The starting design is a 119-residue nanobody (VHH) that takes up no reliable position on its target, a DUF1292 domain-containing protein from Bacillaceae. Each effect below comes from a calculation on a predicted complex, so neither structures nor outcomes are measured.

Target, possibly one domain of the full protein: MKNHRYLLKDDFQAEDLAEDLKVQLEVNRFDNYTITPVASRNELIVQVPDAAGDLEDTVDQFMVDYHKGKMLE

Starting binder: EVQLVESGGGVVQPGGSLRLSCAASGFTFSFFAMSWVRQAPGKGPEWVSSILPVSGSIMYADSVKGRFTISRDNSKNTLYLQMNSLRPEDTALYYCAKDTGPRGPFDRSSQGTLVTVSS

In silico complex, binder last:
Amino acid sequence: MKNHRYLLKDDFQAEDLAEDLKVQLEVNRFDNYTITPVASRNELIVQVPDAAGDLEDTVDQFMVDYHKGKMLE
Amino acid sequence: EVQLVESGGGVVQPGGSLRLSCAASGFTFSFFAMSWVRQAPGKGPEWVSSILPVSGSIMYADSVKGRFTISRDNSKNTLYLQMNSLRPEDTALYYCAKDTGPRGPFDRSSQGTLVTVSS
Repeated sequence: MKNHRYLLKDDFQAEDLAEDLKVQLEVNRFDNYTITPVASRNELIVQVPDAAGDLEDTVDQFMVDYHKGKMLE
Repeated sequence: EVQLVESGGGVVQPGGSLRLSCAASGFTFSFFAMSWVRQAPGKGPEWVSSILPVSGSIMYADSVKGRFTISRDNSKNTLYLQMNSLRPEDTALYYCAKDTGPRGPFDRSSQGTLVTVSS
């Protein structure tokens, strides 16, 4: 499992984007992920399997407009 | 058979207002981000605004911020753009796009609605 940590732009709330991302991933029929909003740091953490390239790409494409920094952990 | 039908364009004087509508069918409107995109004569497409389906979070291009307001009515499968304080530079073909944001894609699958801001 890999953790993608996104620091959100000030205009967006972690809980709100988590709900939008969850729907996006469900519509694309992905599974085996965890989305964790961290409101105190205005961050979104997405856990994905190590061999989940399409899922990672989909999350990255969704998040590109809403974050100002990303870390892979 | 995704269908997007824009309306509300026209000719208006500088400083005027118009309200655009985008009627959507053929998909579950409430699941997708929606955007307005415009294309001025002789130019490439320019992203205008986006609205997220669940949170309702909104983004605007700097060139329209404070003058344009995007909204959606999921019960009517309709996207709106209220345009105030219109300028000649806003003259363009406006169209809506499904499942897209500030970085695209901006491919147009509809006719759009023409807005002309002119004296």

Residues are numbered sequentially along each chain, with no antibody numbering scheme. Each mutant is made from, and compared with, the best design so far, called the template.

## Mutant 1: L52F

Honestly, the L52F mutant looks like a step backward in predicted binding. The mutation puts an aromatic ring in place of Leu52 in the binder's CDR2 loop. Neither version has a dependable placement on the target, so contacts cannot explain the loss. The starting design remains the template.

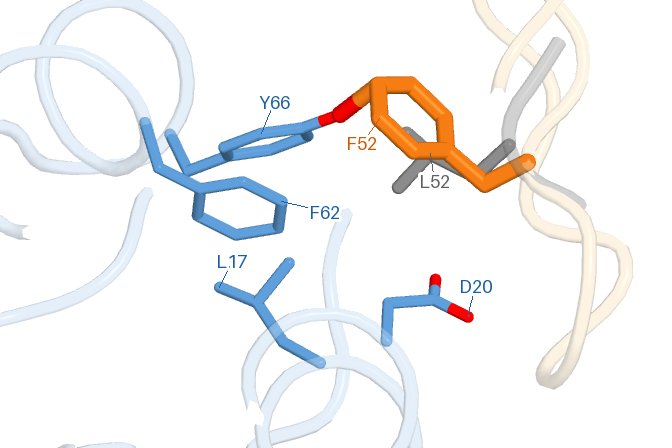
L52F with target Leu17, Asp20, Phe62 and Tyr66, showing the old side chain in gray, the new one in orange and target residues in blue. Only one of the repeated predictions is pictured each time, with dashes for its possible hydrogen bonds; the discussion ignores those that don't recur across predictions.

## Mutant 2: S55N

For the S55N mutant, modelled binding to the target deteriorates. Binder Ser55, also in CDR2, trades its hydroxyl for a larger amide. The complex is uncertain both before and after, which leaves the cause open. Ser55 stays.

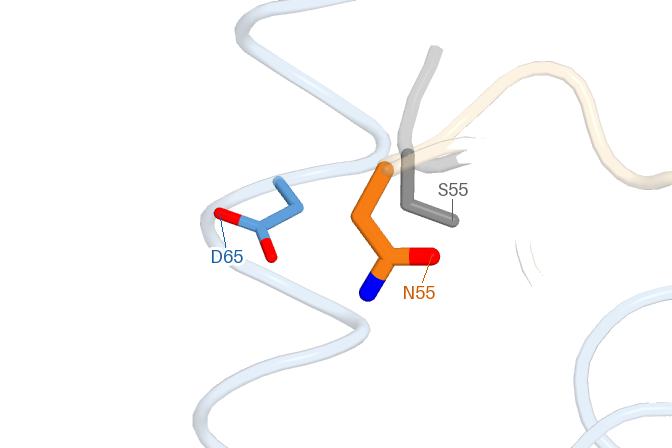
S55N with target Asp65, the old binder laid onto the new pose.

## Mutant 3: S57V

The computed effect of S57V is strongly favorable for binding. With serine at this CDR2 position the binder has no settled placement; with valine it docks, and Val57 rests against target Phe12, Asp16 and Leu17. A small, branched hydrocarbon probably suits the nonpolar surface of Phe12 and Leu17 much better than a hydroxyl, which is costly to remove from water. S57V becomes the template.

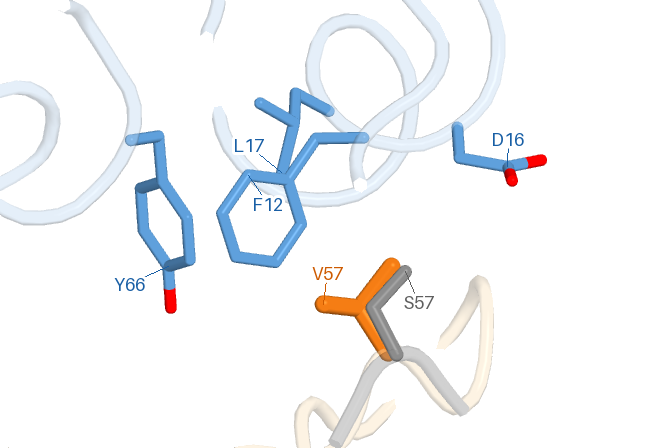
S57V with target Phe12, Asp16, Leu17 and Tyr66.

## Mutant 4: S55Y

Against the template, S55Y has far lower predicted affinity. Binder Ser55 lies against target Asp16 and hydrogen-bonds to target Asp20 through both backbone and side chain. With tyrosine, the binder can no longer be placed reliably. Tyrosine keeps a hydroxyl, but carries it at the far end of a ring, probably too far out to reproduce the short link to Asp20. The template keeps Ser55.

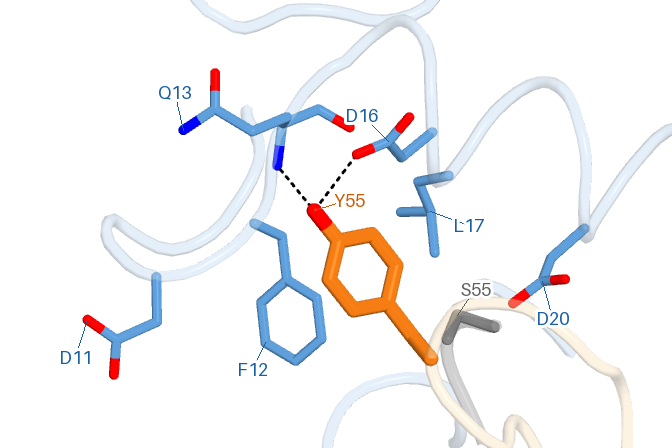
S55Y with target Asp11, Phe12, Gln13, Asp16, Leu17 and Asp20, the old binder superimposed on the new pose.

## Mutant 5: P102L

With P102L introduced, the expected affinity for the target falls sharply. Pro102, in the binder's CDR3 loop, sits against target Asp65, while the leucine mutant has no well-defined docking. Proline restricts the backbone, so it may hold the loop in a shape that meets the target, something leucine's extra bulk cannot do. Pro102 is retained.

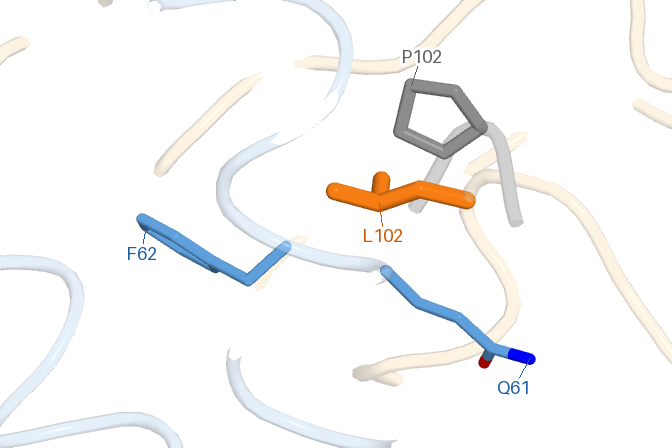
P102L with target Gln61 and Phe62, the old binder laid onto the new pose.

## Mutant 6: V57N

The V57N mutant looks like a long step backward in the prediction. The packing of binder Val57 against target Phe12, Asp16 and Leu17 gives way to an uncertain complex. Asparagine is close to valine in size but polar, like the original serine, which supports the inference that this spot needs a nonpolar side chain. Val57 stays.

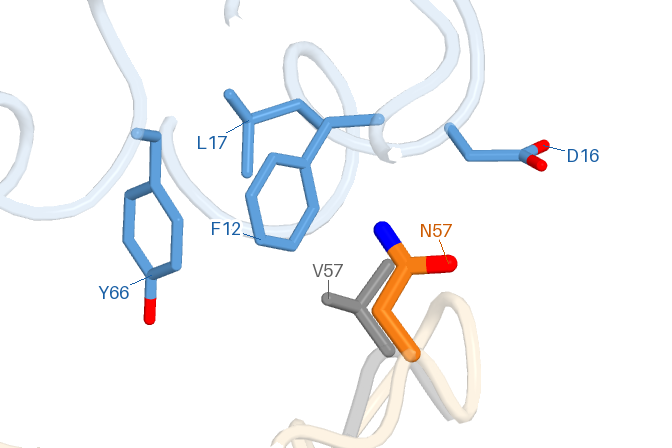
V57N with target Phe12, Asp16, Leu17 and Tyr66.

## Mutant 7: S55H

For S55H, binding is predicted to deteriorate severely. Binder Ser55 contacts target Asp16 and hydrogen-bonds to target Asp20, whereas histidine leaves no trustworthy arrangement to inspect. An imidazole can donate a hydrogen bond to a carboxylate, so the trouble is more likely its size and geometry than a lack of polarity. The template is unchanged.

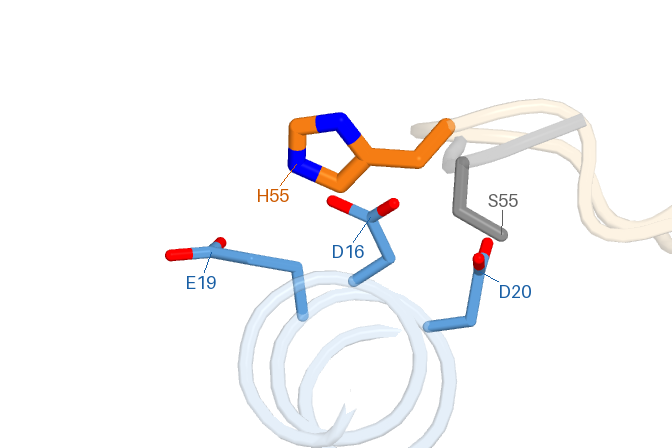
S55H with target Asp16, Glu19 and Asp20.

## Mutant 8: D99G

The modelled effect of D99G is highly unfavorable for binding. Binder Asp99, near the start of CDR3, only grazes target Gln24, yet with glycine the binder loses its defined position. So slight a contact does not explain the result. The aspartate may support the loop's shape, or glycine may make the backbone too flexible. Asp99 is kept.

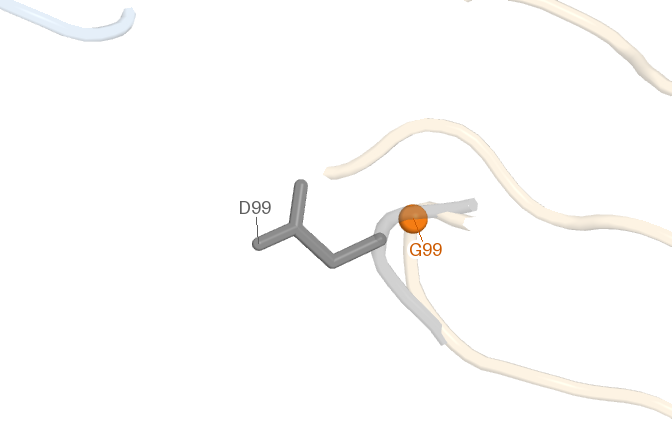
D99G, the old binder laid onto the new pose, with no target residue close enough to be drawn.

## Mutant 9: R103G

Relative to the template, the computed affinity of R103G is much lower. Arg103 in the binder's CDR3 lies along target Val64 and Asp65 and forms a salt bridge with Asp65. Glycine offers neither the long side chain nor the positive charge, and the docking becomes unreliable. Lost charge pairing, lost packing and a looser loop could all contribute, and this mutation does not separate them. Arg103 stays.

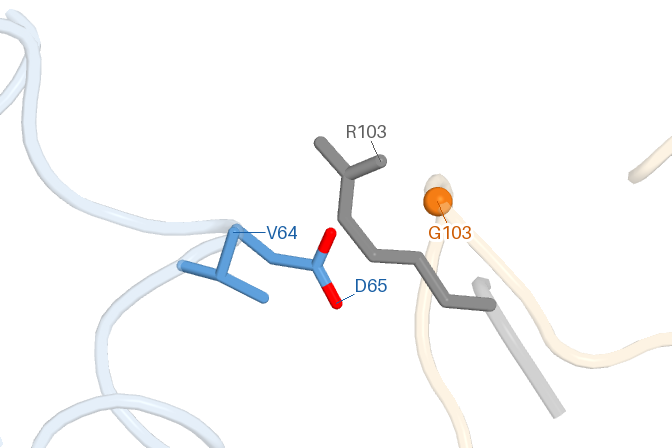
R103G with target Val64 and Asp65.

## Mutant 10: S55W

With S55W in place, predicted affinity drops steeply. The fit of binder Ser55 against target Asp16, with its hydrogen bonds to target Asp20, is replaced by a poorly determined complex. Tryptophan joins asparagine, tyrosine and histidine as a larger residue that fares worse than serine, suggesting that there is little room beside these aspartates. The mutation is not carried forward.

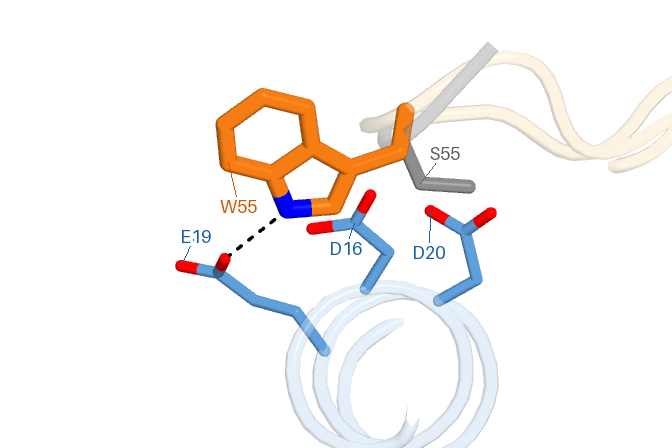
S55W with target Asp16, Glu19 and Asp20.

## Mutant 11: I58A

The I58A mutant looks like an improvement in modelled binding. Binder position 58, at the end of CDR2, only brushes target Phe12 as either isoleucine or alanine. The gains appear elsewhere: binder Leu52 now meets target Phe62, and binder Met59 meets target Asp65. Trimming the side chain may let this part of the binder settle more closely against the target. The template becomes S57V/I58A.

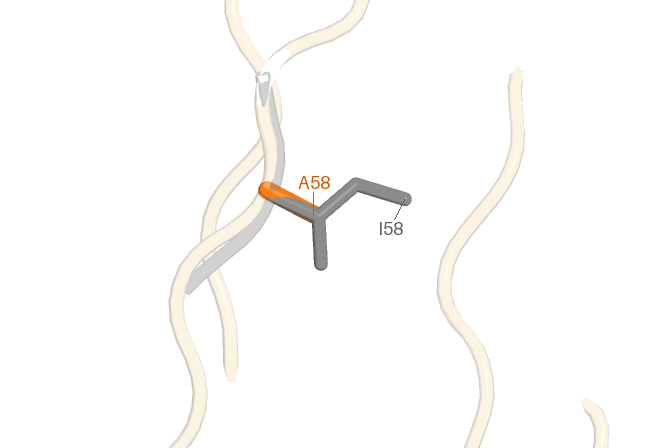
I58A, with no target residue near enough to be drawn.

## Mutant 12: A58W

For A58W, binding is expected to deteriorate greatly. Binder Ala58 makes only glancing contact with target Phe12, and tryptophan leaves the binder without a clear placement. That contact says little about the cause, but alanine now outperforms both isoleucine and tryptophan, so bulk here plausibly disturbs the seating of nearby residues. Ala58 remains.

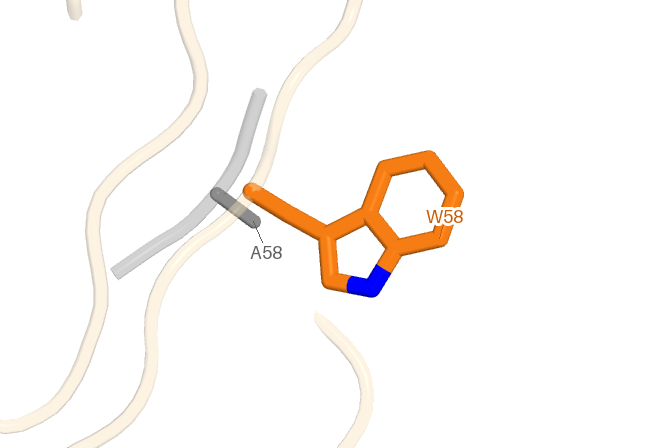
A58W, with no target residue close enough to be shown.

## Mutant 13: L52F

On the S57V/I58A template, the predicted effect of L52F is strongly unfavorable. This time there are contacts to interpret: binder Leu52 nestles among target Asp20, Phe62 and Tyr66. With phenylalanine the complex loses definition. Aromatic neighbors might seem to invite another ring, but a larger, rigid side chain probably does not fit the space that leucine fills. Leu52 stays.

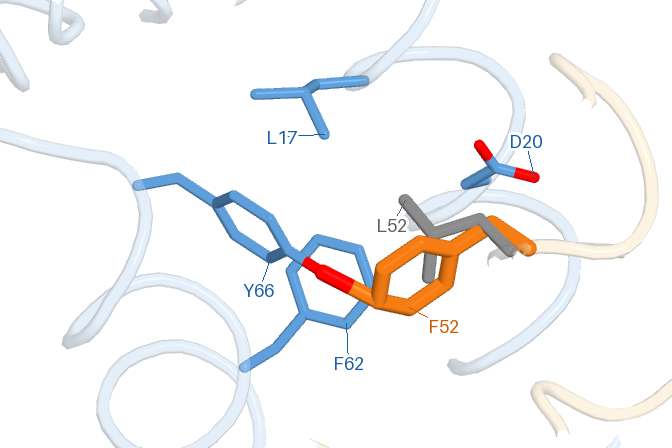
L52F with target Leu17, Asp20, Phe62 and Tyr66.

## Mutant 14: P102M

Compared with the template, P102M has far lower modelled affinity. The binder still docks, and its Met102 lies against target Asp65 as Pro102 does, so the contacts do not account for the loss. Leucine and methionine both offer hydrophobic surface and both fare badly, which points to proline's compact ring or backbone constraint as the useful feature. The template keeps Pro102.

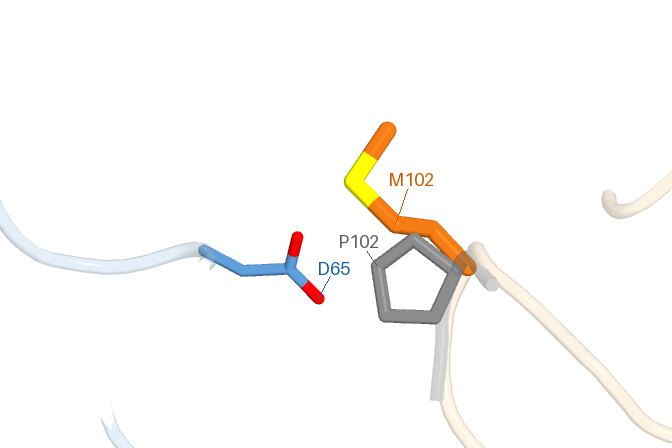
P102M with target Asp65.

## Mutant 15: L52V

With L52V introduced, computed affinity falls a long way. Binder Leu52 reaches target Asp20, Phe62 and Tyr66, while the valine mutant finds no convincing position. Valine is shorter and branches nearer the backbone, so it may leave this space underfilled. Taken with the phenylalanine result, this suggests that shape matters here as well as hydrophobicity. Leu52 is retained.

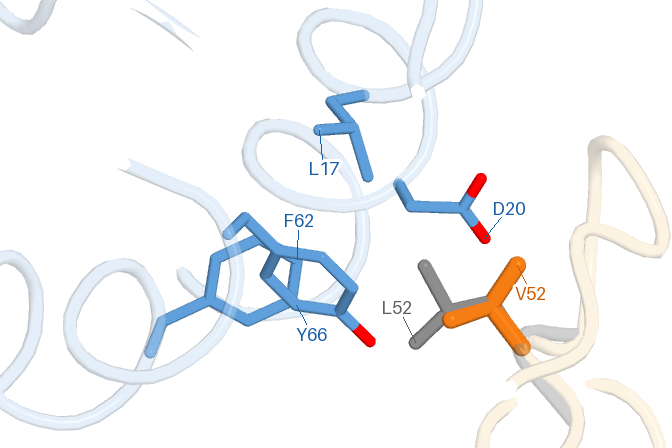
L52V with target Leu17, Asp20, Phe62 and Tyr66.

## Mutant 16: F31V

Honestly, the F31V mutant looks like an improvement in predicted binding. Phe31, in the binder's CDR1 loop, leans on target Val27. Val31 keeps that contact and also reaches target Val23, about one helical turn away. The compact side chain may sit between these valines more easily than a broad ring does. The template becomes F31V/S57V/I58A.

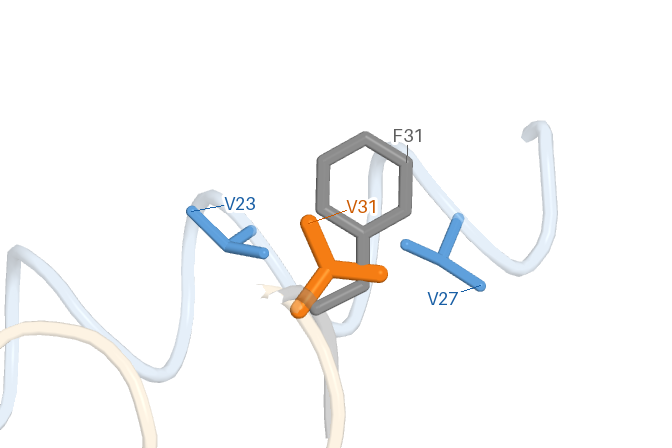
F31V with target Val23 and Val27.

## Mutant 17: V54W

For V54W, modelled binding deteriorates sharply. Val54 in the binder's CDR2 sits against target Glu19, Asp20 and Val23, and its backbone hydrogen-bonds to Asp20. With tryptophan, no reliable docking remains. The indole is probably too large to let the loop lie this close to the target helix. Val54 stays.

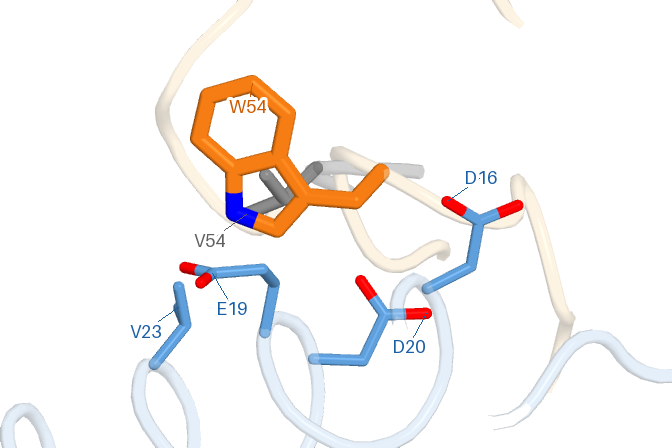
V54W with target Asp16, Glu19, Asp20 and Val23.

## Mutant 18: V54Q

The expected effect of V54Q is very unfavorable for binding. Binder Gln54 keeps the contacts with target Glu19 and Val23 and the backbone hydrogen bond to target Asp20. It loses valine's packing against Asp20, which binder Pro53 now touches instead. This modest rearrangement only partly explains so large a loss, though a flexible, polar side chain may cover the helix less snugly than valine. The template is unchanged.

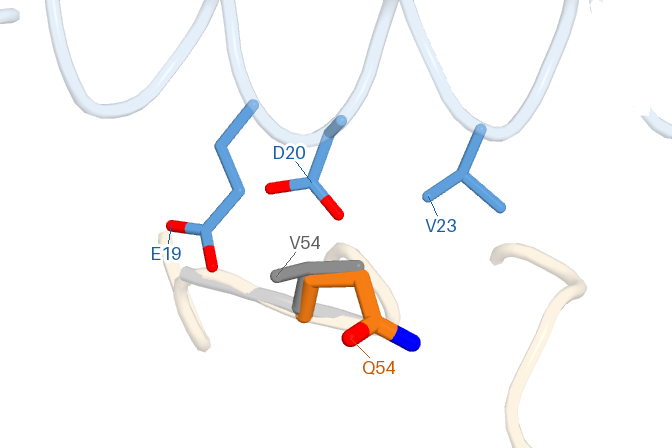
V54Q with target Glu19, Asp20 and Val23.

## Mutant 19: L52Y

Against the template, the predicted affinity of L52Y is much lower. Where binder Leu52 fits against target Asp20, Phe62 and Tyr66, tyrosine leaves the placement in doubt. Like phenylalanine, it probably crowds the site, and its hydroxyl brings no evident compensation. Leu52 is kept.

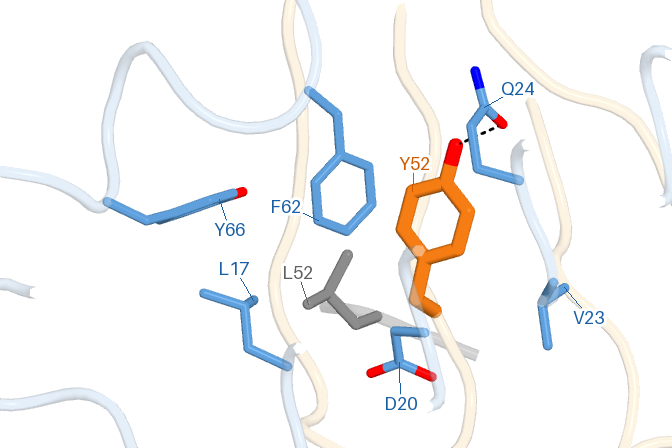
L52Y with target Leu17, Asp20, Val23, Gln24, Phe62 and Tyr66.

## The resulting design

The best design of the series is F31V/S57V/I58A. Its predicted binding is far better than that of the starting design, and its interface is modelled with confidence.

Final binder: EVQLVESGGGVVQPGGSLRLSCAASGFTFSVFAMSWVRQAPGKGPEWVSSILPVSGVAMYADSVKGRFTISRDNSKNTLYLQMNSLRPEDTALYYCAKDTGPRGPFDRSSQGTLVTVSS

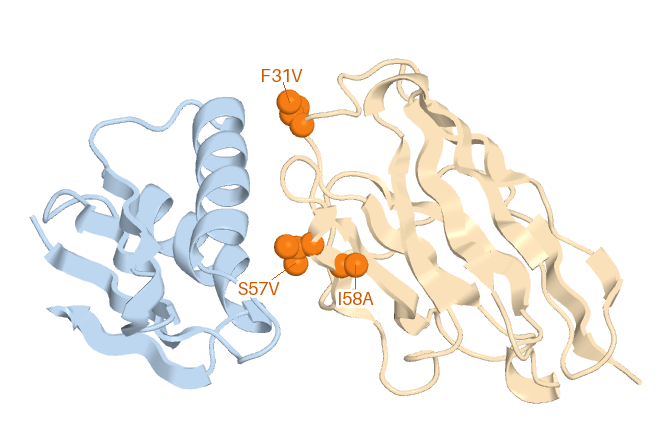
The whole final complex, with the target in pale blue, the binder in pale orange and the side chains changed by F31V/S57V/I58A as orange spheres.

## What this target wants from a binder

The site is mostly helical and mixes acidic side chains with nonpolar patches. The predictions favor a binder that meets it mainly through CDR2, using small and medium-sized residues. Binder position 52 favors leucine against target Asp20, Phe62 and Tyr66, and position 54 favors valine against target Glu19, Asp20 and Val23. Binder position 55 favors serine, whose hydroxyl joins the backbone of residues 54 and 55 in hydrogen bonding to target Asp20.

The largest predicted gain comes from a small hydrophobic residue at binder position 57, where valine rests on target Phe12 and Asp16 in the final complex. Alanine is favored at binder position 58, apparently for an indirect reason. Binder Met59 lies against target Phe12, Asp65 and Tyr66, but no mutant tests it.

In CDR1, the predictions favor valine over phenylalanine at position 31, facing target Val23 and Val27, with the untested binder Phe32 also on Val27. In CDR3 they favor Pro102 and Arg103 against target Asp65, the arginine supplying a salt bridge, and they favor keeping Asp99 despite its marginal contact.

The predictions disfavor aromatic residues at binder positions 52, 54, 55 and 58, a shorter side chain at 52, polar residues at 54 and 57, longer hydrophobic replacements for Pro102, and glycine at 99 or 103. Across this series, a close fit does more for predicted binding than added bulk.